# Nanobody substitutions against a winged helix-turn-helix protein

The target is a winged helix-turn-helix domain-containing protein from candidate-phyla bacteria.

Target sequence: MTADDIGVAAGRVWRYLLERQPSALSRIAREVEGGQALVWMALGWLAREGKVEFAQEGRACVVRLRD

Starting nanobody, numbered sequentially along the chain: EVQLVESGGGLVQPGGSLRLSCAASGGTISSFDVGWFRQAPGKEREFVAAIDRTFGILAYADSVKGRFTISADNSKNTAYLQMNSLKPEDTAVYYCAKVGRSLKADWGQGTLVTVSS

Co-folded model of the target and the binder:
Amino acid sequence: MTADDIGVAAGRVWRYLLERQPSALSRIAREVEGGQALVWMALGWLAREGKVEFAQEGRACVVRLRD
Amino acid sequence: EVQLVESGGGLVQPGGSLRLSCAASGGTISSFDVGWFRQAPGKEREFVAAIDRTFGILAYADSVKGRFTISADNSKNTAYLQMNSLKPEDTAVYYCAKVGRSLKADWGQGTLVTVSS
């Protein structure tokens, strides 16, 4: 697993959210190609770049694109 | 604050083409991600296409892949949606918006595309 792999996965997660936001973090990790660990790292990357935010909605952690 | 204005809509026959424009003012189009959305009468607004400025990724809804192309021209501060092989189900008001948490807060007037014989 390389930094390039994480960057590619970040693009996949971003595209997923364009169509499916808001989405539970667990659903994103399950449905996006690349495997769960890579997707979690990609979400971390997107958060660092200011592209996503996390919110607690009930018992789920929900991910949305950031303004 | 950035403002986005849509233009280029019209009446076109099935199989035809149109190019929509999304002109930015009050900000620079290259500084944010831009998306196109559409709303047919009586339906919810749906995602069409978006361009990611950080990763250079173009995203499309499954229903438009291979037919629509999103692009931007930084020198004209404008994003575009090239729509080819248009179908009656593409009839809608098309909106461009800054991609973000709430897309309804920034909606402009939109531009009407009608695909009909």
């Amino acid at each position: 697993m390389t930094a390039d792999d994480i960057g590619v996965a970040a693009g996949r997660v971003w595209r997923y959210l364009l169509e499916r936001q808001p989405s539970a973090l667990s659903r994103i990790a399950r449905e996006v190609e690349g495997g769960q660990a890579l997707v979690w790292m990609a979400l971390g990357w997107l958060a660092r770049e200011g592209k996503v935010e996390f919110a607690q909605e009930g018992r789920a952690c929900v991910v949305r694109l950031r303004d | 604050e950035v403002q986005l204005v849509e233009s280029g809509g019209g009446l076109v026959q099935p199989g035809g083409s149109l190019r929509l424009s999304c002109a930015a003012s009050g900000g620079t189009i290259s500084s944010f991600d831009v998306g196109w959305f559409r709303q047919a009468p009586g339906k919810e607004r749906e995602f069409v296409a978006a361009i990611d400025r950080t990763f250079g990724i173009l995203a499309y809804a499954d229903s438009v892949k291979g037919r629509f192309t999103i692009s931007a021209d930084n020198s004209k501060n404008t994003a575009y949606l090239q729509m080819n092989s248009l179908k009656p189900e593409d009839t809608a008001v098309y909106y461009c918006a800054k991609v973000g948490r709430s897309l309804k807060a920034d909606w402009g007037q939109g531009t009407l595309v009608t695909v009909s014989s």

All structures and binding changes come from a model's prediction of each variant's interface, not from measurement.

## The binder's CDR loops

The first variant, T54V/I57P, alters CDR2 of the starting design, which has no reliable pose and so no assignable contacts. The pair is predicted to weaken binding, and placement remains uncertain.

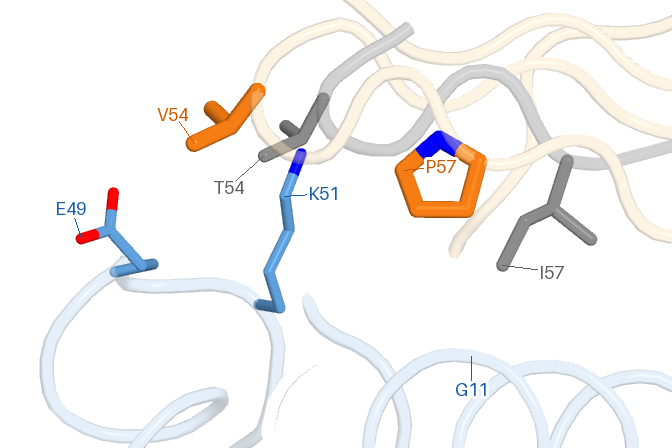
T54V/I57P near target Gly11, Glu49 and Lys51, with old side chains gray, new ones orange and target residues blue. Here and below, any dashes link polar atoms that lie close in one sampled model; the text counts only contacts that most of the models share.

D33Q/T54M removes a CDR1 charge and lengthens a CDR2 side chain. It is expected to hurt, and no contacts emerge to explain why.

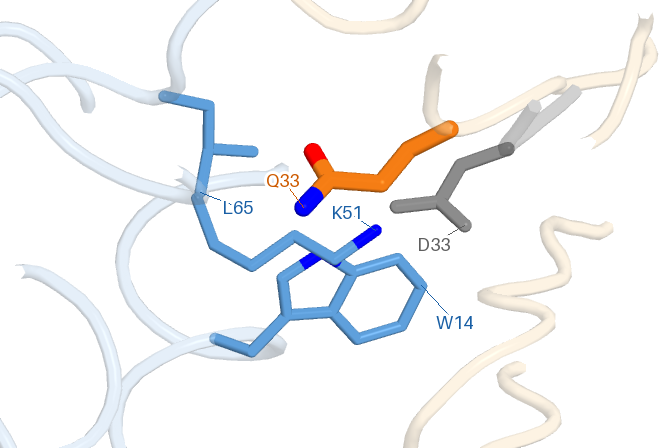
D33Q beside target Trp14, Lys51 and Leu65.

D33N/I57V/V99T/S102L spans all three loops. The combination is computed to be unfavorable, again without a dependable binding mode.

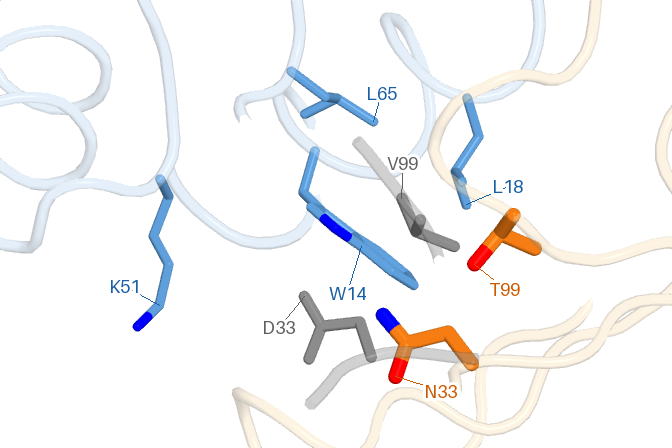
V99T and D33N with target Trp14, Leu18, Lys51 and Leu65.

G100L adds a hydrophobic side chain to CDR3. This is predicted to destabilize the complex. The pose stays unresolved, and the starting design remains the running best.

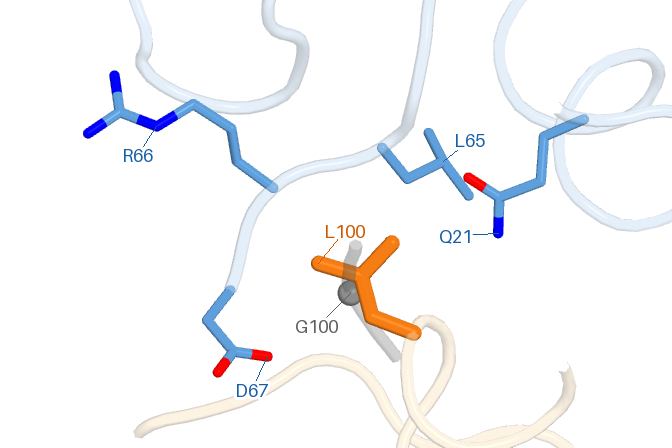
G100L near target Gln21, Leu65, Arg66 and Asp67.

## CDR2 and neighboring positions

I57W replaces a CDR2 isoleucine that has no defined partner. It is predicted to strengthen binding greatly and becomes the running best. A pose now emerges, with binder Trp57 lying against target Ala10, Gly11, Trp14 and Leu46. Small alanine and glycine residues leave room on a helix surface, and the broad indole probably fills that space while reaching the larger hydrophobic side chains nearby.

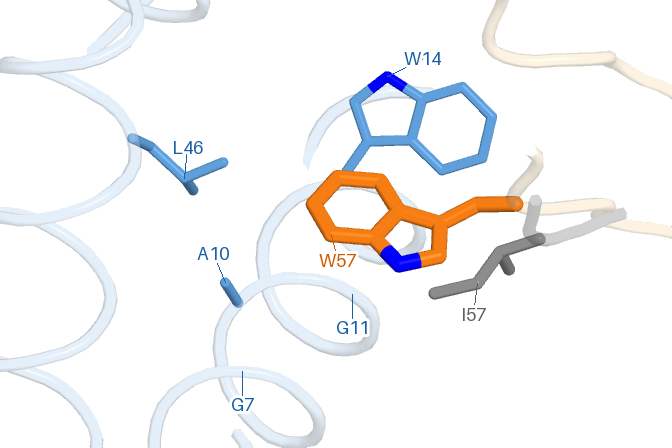
I57W with target Gly7, Ala10, Gly11, Trp14 and Leu46.

A50I/A59I/K98R/V99I enlarges four binder residues. Ala50 packs against target Trp14 and Leu18, Ala59 against Trp14 and Arg15, and Val99 against Leu18, while Lys98 only grazes target Asp67. The set is expected to hurt badly. The model can no longer place the binder, possibly because the added bulk crowds a close-fitting surface.

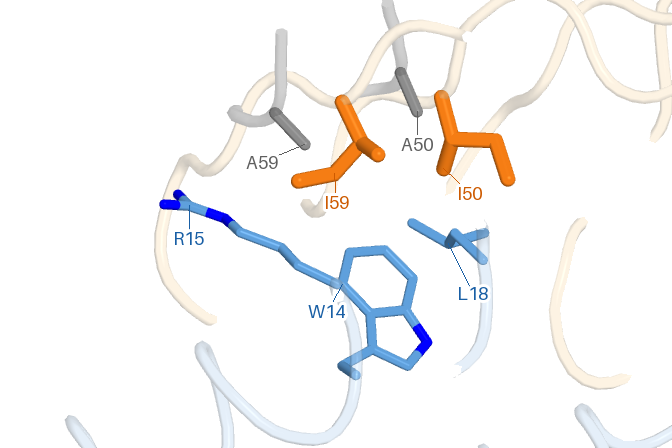
A59I and A50I beside target Trp14, Arg15 and Leu18.

T54D/W57Q changes Thr54, which brushes target Lys51, and removes the tryptophan from its hydrophobic site. It is computed to be highly unfavorable, and no reliable pose survives. Loss of the indole is the likely cause, although the added aspartate may contribute.

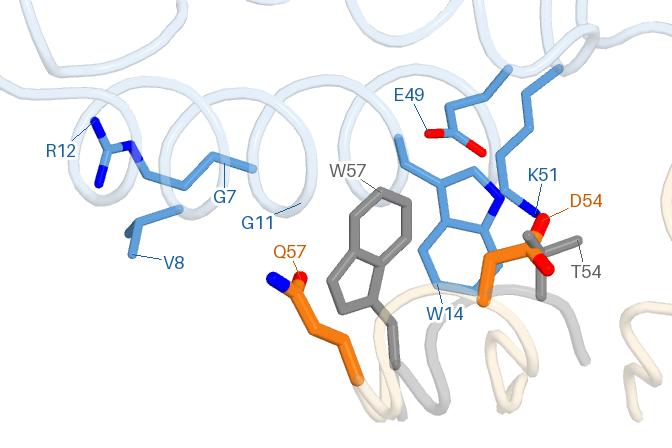
W57Q and T54D with target Gly7, Val8, Gly11, Arg12, Trp14, Glu49 and Lys51.

In D52K/V99I, the outgoing Asp52 rests on target Trp14 and forms a salt bridge with target Lys51, and Val99 contacts target Leu18. Binding is predicted to weaken sharply, and the pose dissolves. A lysine facing Lys51 would turn attraction into repulsion, but V99I is not tested separately.

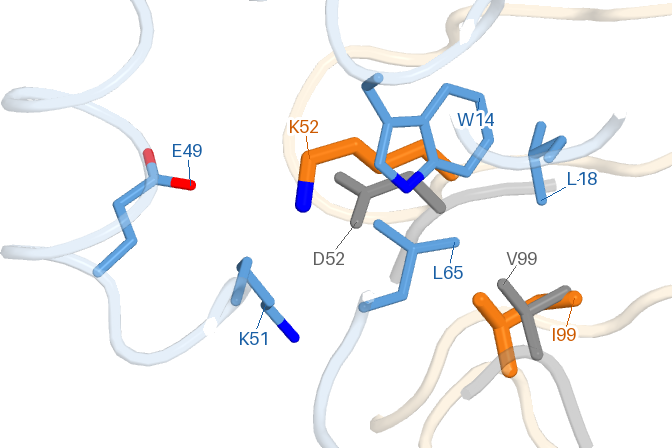
V99I and D52K near target Trp14, Leu18, Glu49, Lys51 and Leu65.

D33A/A50S/V99F/G100D affects Asp33, which also pairs with target Lys51, along with Ala50 and Val99 at target Leu18 and Gly100, whose backbone hydrogen-bonds to target Gln21. The variant is predicted to destabilize the complex severely. With no trustworthy pose, the lost charge pair cannot be separated from altered packing.

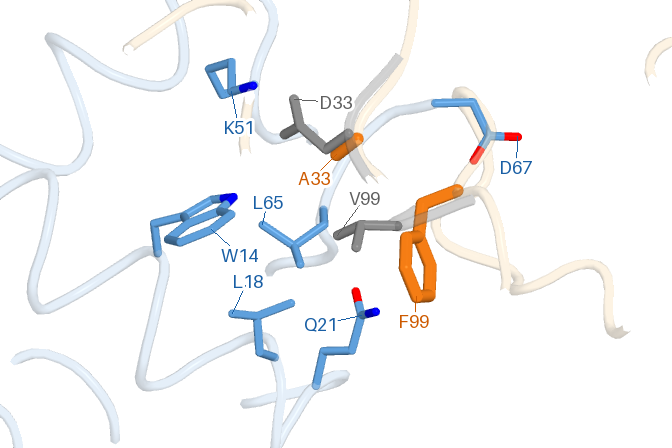
V99F and D33A laid onto the earlier design's pose, with target Trp14, Leu18, Gln21, Lys51, Leu65 and Asp67.

## Around target Lys51

I51V/D52L trims binder Ile51, which only skims target Trp14, and replaces the salt-bridging Asp52. This is expected to hurt. Val51 stays marginal, and Leu52 packs against target Trp14 and Lys51 without the charge pair. Binder Phe55 also loses contact with Lys51. Hydrophobic packing here seems a poor exchange for the salt bridge.

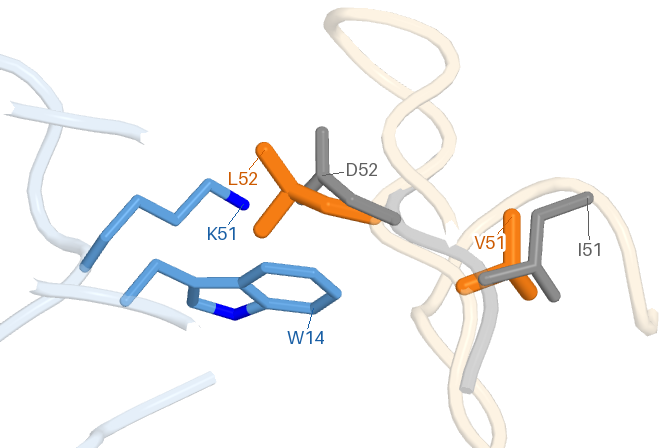
D52L and I51V beside target Trp14 and Lys51.

D52E/S102N lengthens the acid that meets target Trp14 and Lys51 and replaces Ser102, which has no steady partner. The pair is computed to be favorable and is carried forward. Glu52 keeps both interactions and adds packing against Lys51, although binder Phe55 loses its own contact with that lysine. Asn102 lightly touches target Gln21 and Asp67. The longer acid plausibly combines charge with better packing, but neither substitution is isolated.

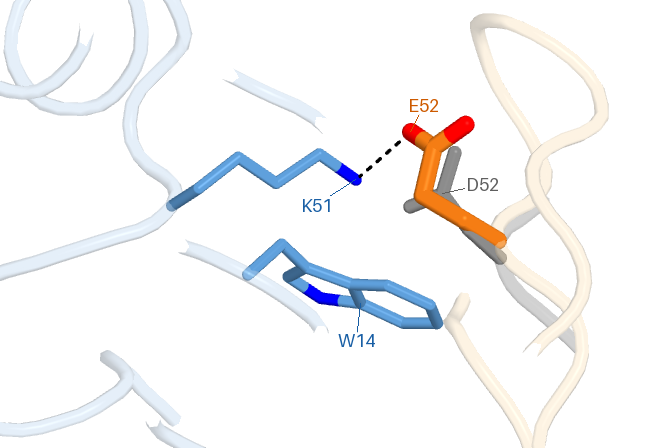
D52E with target Trp14 and Lys51.

D33R/L58N reverses the charge of Asp33, a partner of target Lys51, and replaces Leu58, whose backbone hydrogen-bonds to target Arg15. A large loss of binding is predicted. The binder has no settled placement, which is consistent with repulsion between Arg33 and Lys51, though L58N may share responsibility.

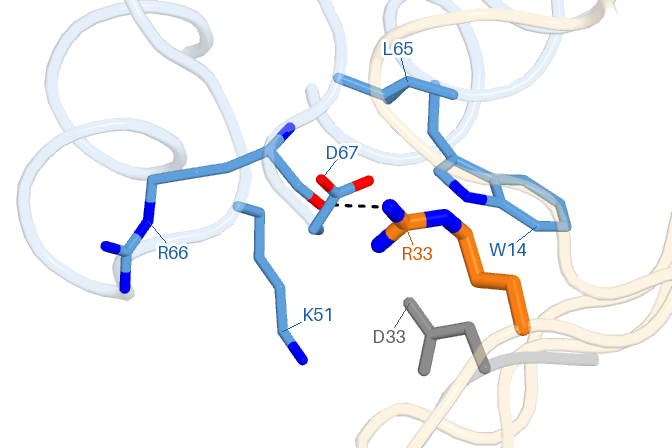
D33R near target Trp14, Lys51, Leu65, Arg66 and Asp67.

D33E/E52D/G100Y/R101Y swaps the lengths of both acids at target Lys51. It also replaces Gly100, bonded to target Gln21, and Arg101, which sits near the like-charged target Arg64. The result is computed to be unfavorable.

Both salt bridges persist, but Asp52 no longer packs against Lys51, whereas binder Phe55 does again. Tyr100 lies on target Arg66 and Asp67, and the Gln21 bond passes to the backbone of binder Val99. Tyr101 contacts target Gln21, Pro22 and Arg64 and pairs backbones with Leu65. These added contacts leave the decline unexplained.

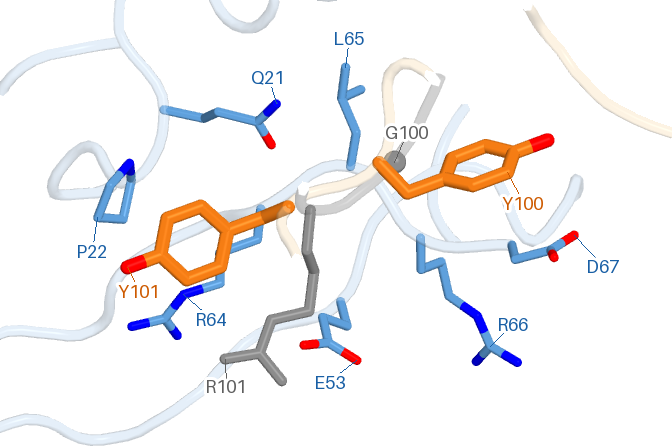
R101Y and G100Y with target Gln21, Pro22, Glu53, Arg64, Leu65, Arg66 and Asp67.

## CDR3 and the adjoining loops

F32I/L103K/K104G/A105R changes one CDR1 and three CDR3 residues, none in steady contact with the target. It is expected to help and becomes the running best. Arg105 forms a salt bridge with Asp67, the last residue of the target chain, while the other three stay out of contact. The new charge pair is a plausible reason, though changes in loop shape may also matter.

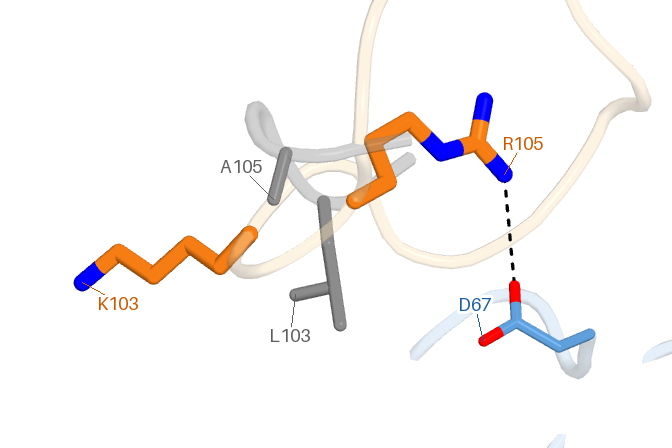
A105R and L103K with target Asp67, the old binder laid onto the new pose.

W57F puts a smaller aromatic ring where the tryptophan meets target Ala10, Gly11, Trp14 and Leu46. It is predicted to weaken binding markedly. Phe57 keeps the other contacts but misses Leu46. Binder Ala50 also comes away from target Trp14 and Leu18, and Arg105 loses its salt bridge. Aromatic character alone appears insufficient, and the full indole may be needed to seat the binder.

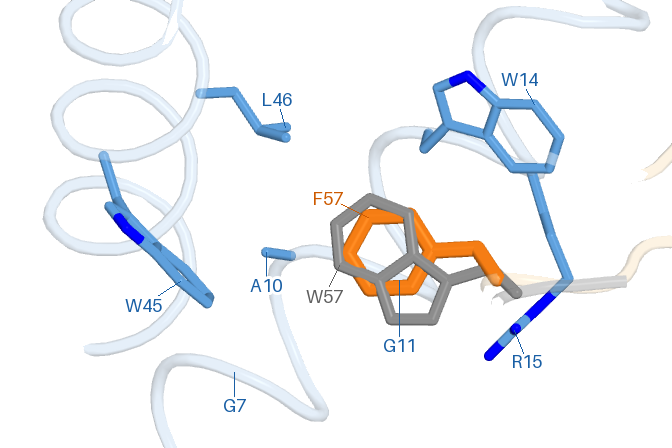
W57F with target Gly7, Ala10, Gly11, Trp14, Arg15, Trp45 and Leu46.

D33N/E52A/F55V/R101Y removes both acids paired with target Lys51 and shrinks Phe55, which rests on target Trp45 and Glu49. It also replaces Arg101, which in the running best forms a salt bridge with target Glu53, pairs backbones with Leu65, and packs and hydrogen-bonds with Asp67. The combination is computed to be strongly unfavorable.

Asn33 turns to target Asp67, Ala52 retains only Trp14, and Val55 merely grazes Glu49 and Lys51. Tyr101 keeps the Leu65 pairing and lies on target Gln21, Pro22 and Arg64. Backbone bonds at binder Val99 and Gly100 rearrange, and Arg105 releases Asp67. The combined loss of salt bridges probably outweighs the new contacts.

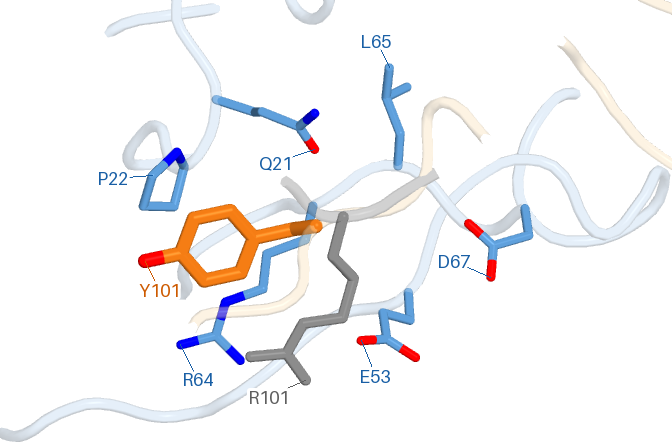
R101Y near target Gln21, Pro22, Glu53, Arg64, Leu65 and Asp67.

V99K introduces a charge where valine packs against target Leu18. It is expected to hurt considerably. Lys99 reaches target Trp14 as well as Leu18, binder Thr54 gains a hydrogen bond to target Lys51, and binder Ala59 gains contact with Trp14. However, Arg101 loses its backbone bond to target Asp67. The likely cost is placing a long, charged side chain against a hydrophobic patch.

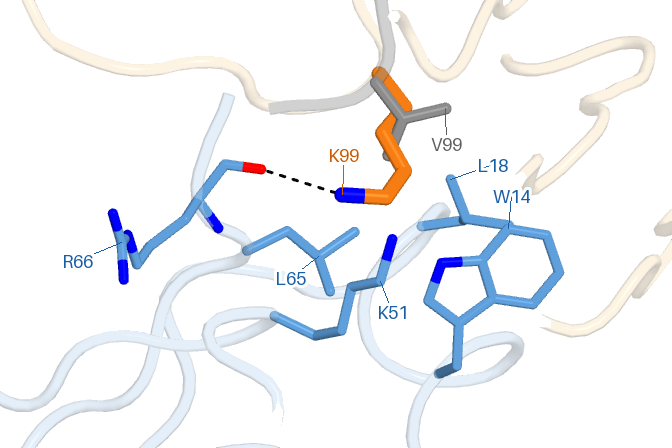
V99K with target Trp14, Leu18, Lys51, Leu65 and Arg66.

G100M replaces the glycine whose backbone binds target Gln21. The substitution is predicted to destabilize the complex substantially. Met100 packs against target Arg66 and Asp67, the Gln21 bond disappears, and binder Arg101 and Arg105 both lose Asp67. New contacts from binder Thr54 to target Lys51 and from Val99 to target Leu65 do not compensate. A side chain here apparently displaces the loop's polar interactions.

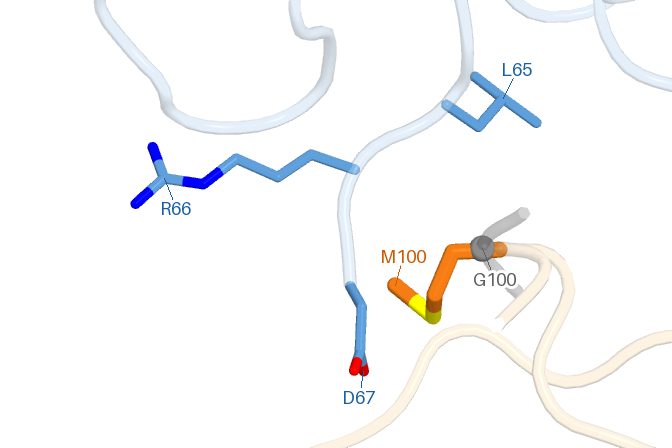
G100M beside target Leu65, Arg66 and Asp67.

A50G/E52R removes the methyl group that meets target Trp14 and Leu18 and reverses the charge facing target Lys51. Binding is predicted to weaken greatly, and the pose becomes indeterminate. Repulsion from Lys51 would fit the earlier variant containing D52K, with lost packing a possible further cost.

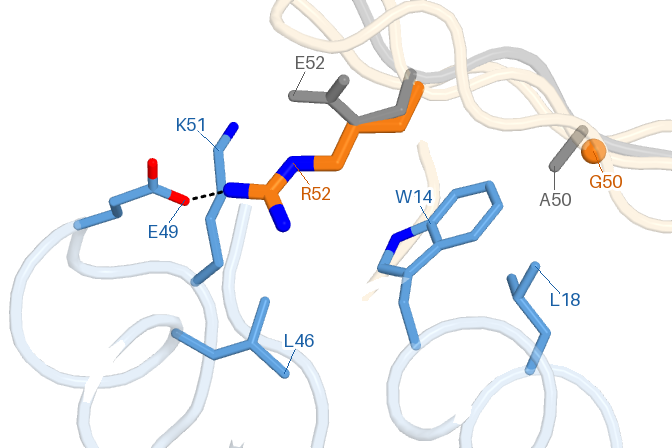
E52R and A50G with target Trp14, Leu18, Leu46, Glu49 and Lys51.

## What the predictions favor

The best design carries F32I/D52E/I57W/S102N/L103K/K104G/A105R. It is predicted to bind far more strongly than the start, although its modelled interface is only moderately confident.

Final sequence: EVQLVESGGGLVQPGGSLRLSCAASGGTISSIDVGWFRQAPGKEREFVAAIERTFGWLAYADSVKGRFTISADNSKNTAYLQMNSLKPEDTAVYYCAKVGRNKGRDWGQGTLVTVSS

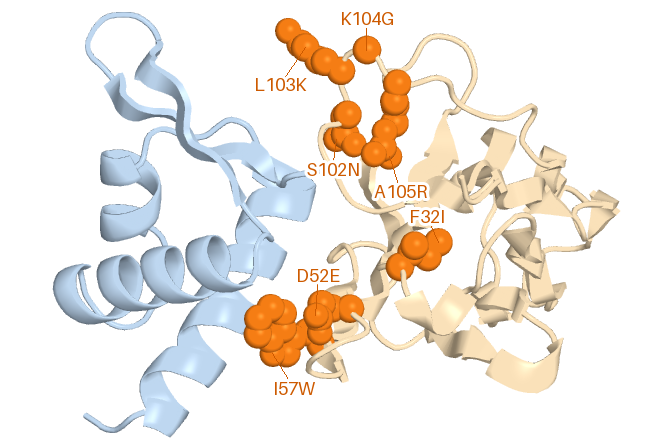
The final complex, with the target pale blue, the binder pale orange and side chains that differ from the start as orange spheres.

On the target's helical surface, the predictions most clearly favor tryptophan at binder position 57, spanning target Ala10, Gly11, Trp14 and Leu46. Even phenylalanine falls well short. Compact, nonpolar Ala50, Ala59 and Val99 suit the surface formed by target Trp14, Arg15 and Leu18. Binder Phe55 covers target Trp45 and Glu49, and framework Phe47 meets target Leu18 and Glu19, though neither is tested alone.

Target Lys51 appears to want acids at binder positions 33 and 52, with aspartate and glutamate respectively in the best design. Target Glu53 and Asp67 are met by binder Arg101 and Arg105, and Gly100 seems to leave room for that arrangement. Backbone hydrogen bonds from binder positions 58, 100 and 101 to target Arg15, Gln21 and Leu65 complete the interface.

The predictions disfavor a smaller residue at binder position 57, a charged one at 99 and bulk at 100. Variants that neutralize or reverse the acids at 33 and 52, or change Ala50 or Ala59, also fare poorly, although those substitutions always occur with others. Extra packing is not expected to help when it costs salt bridges.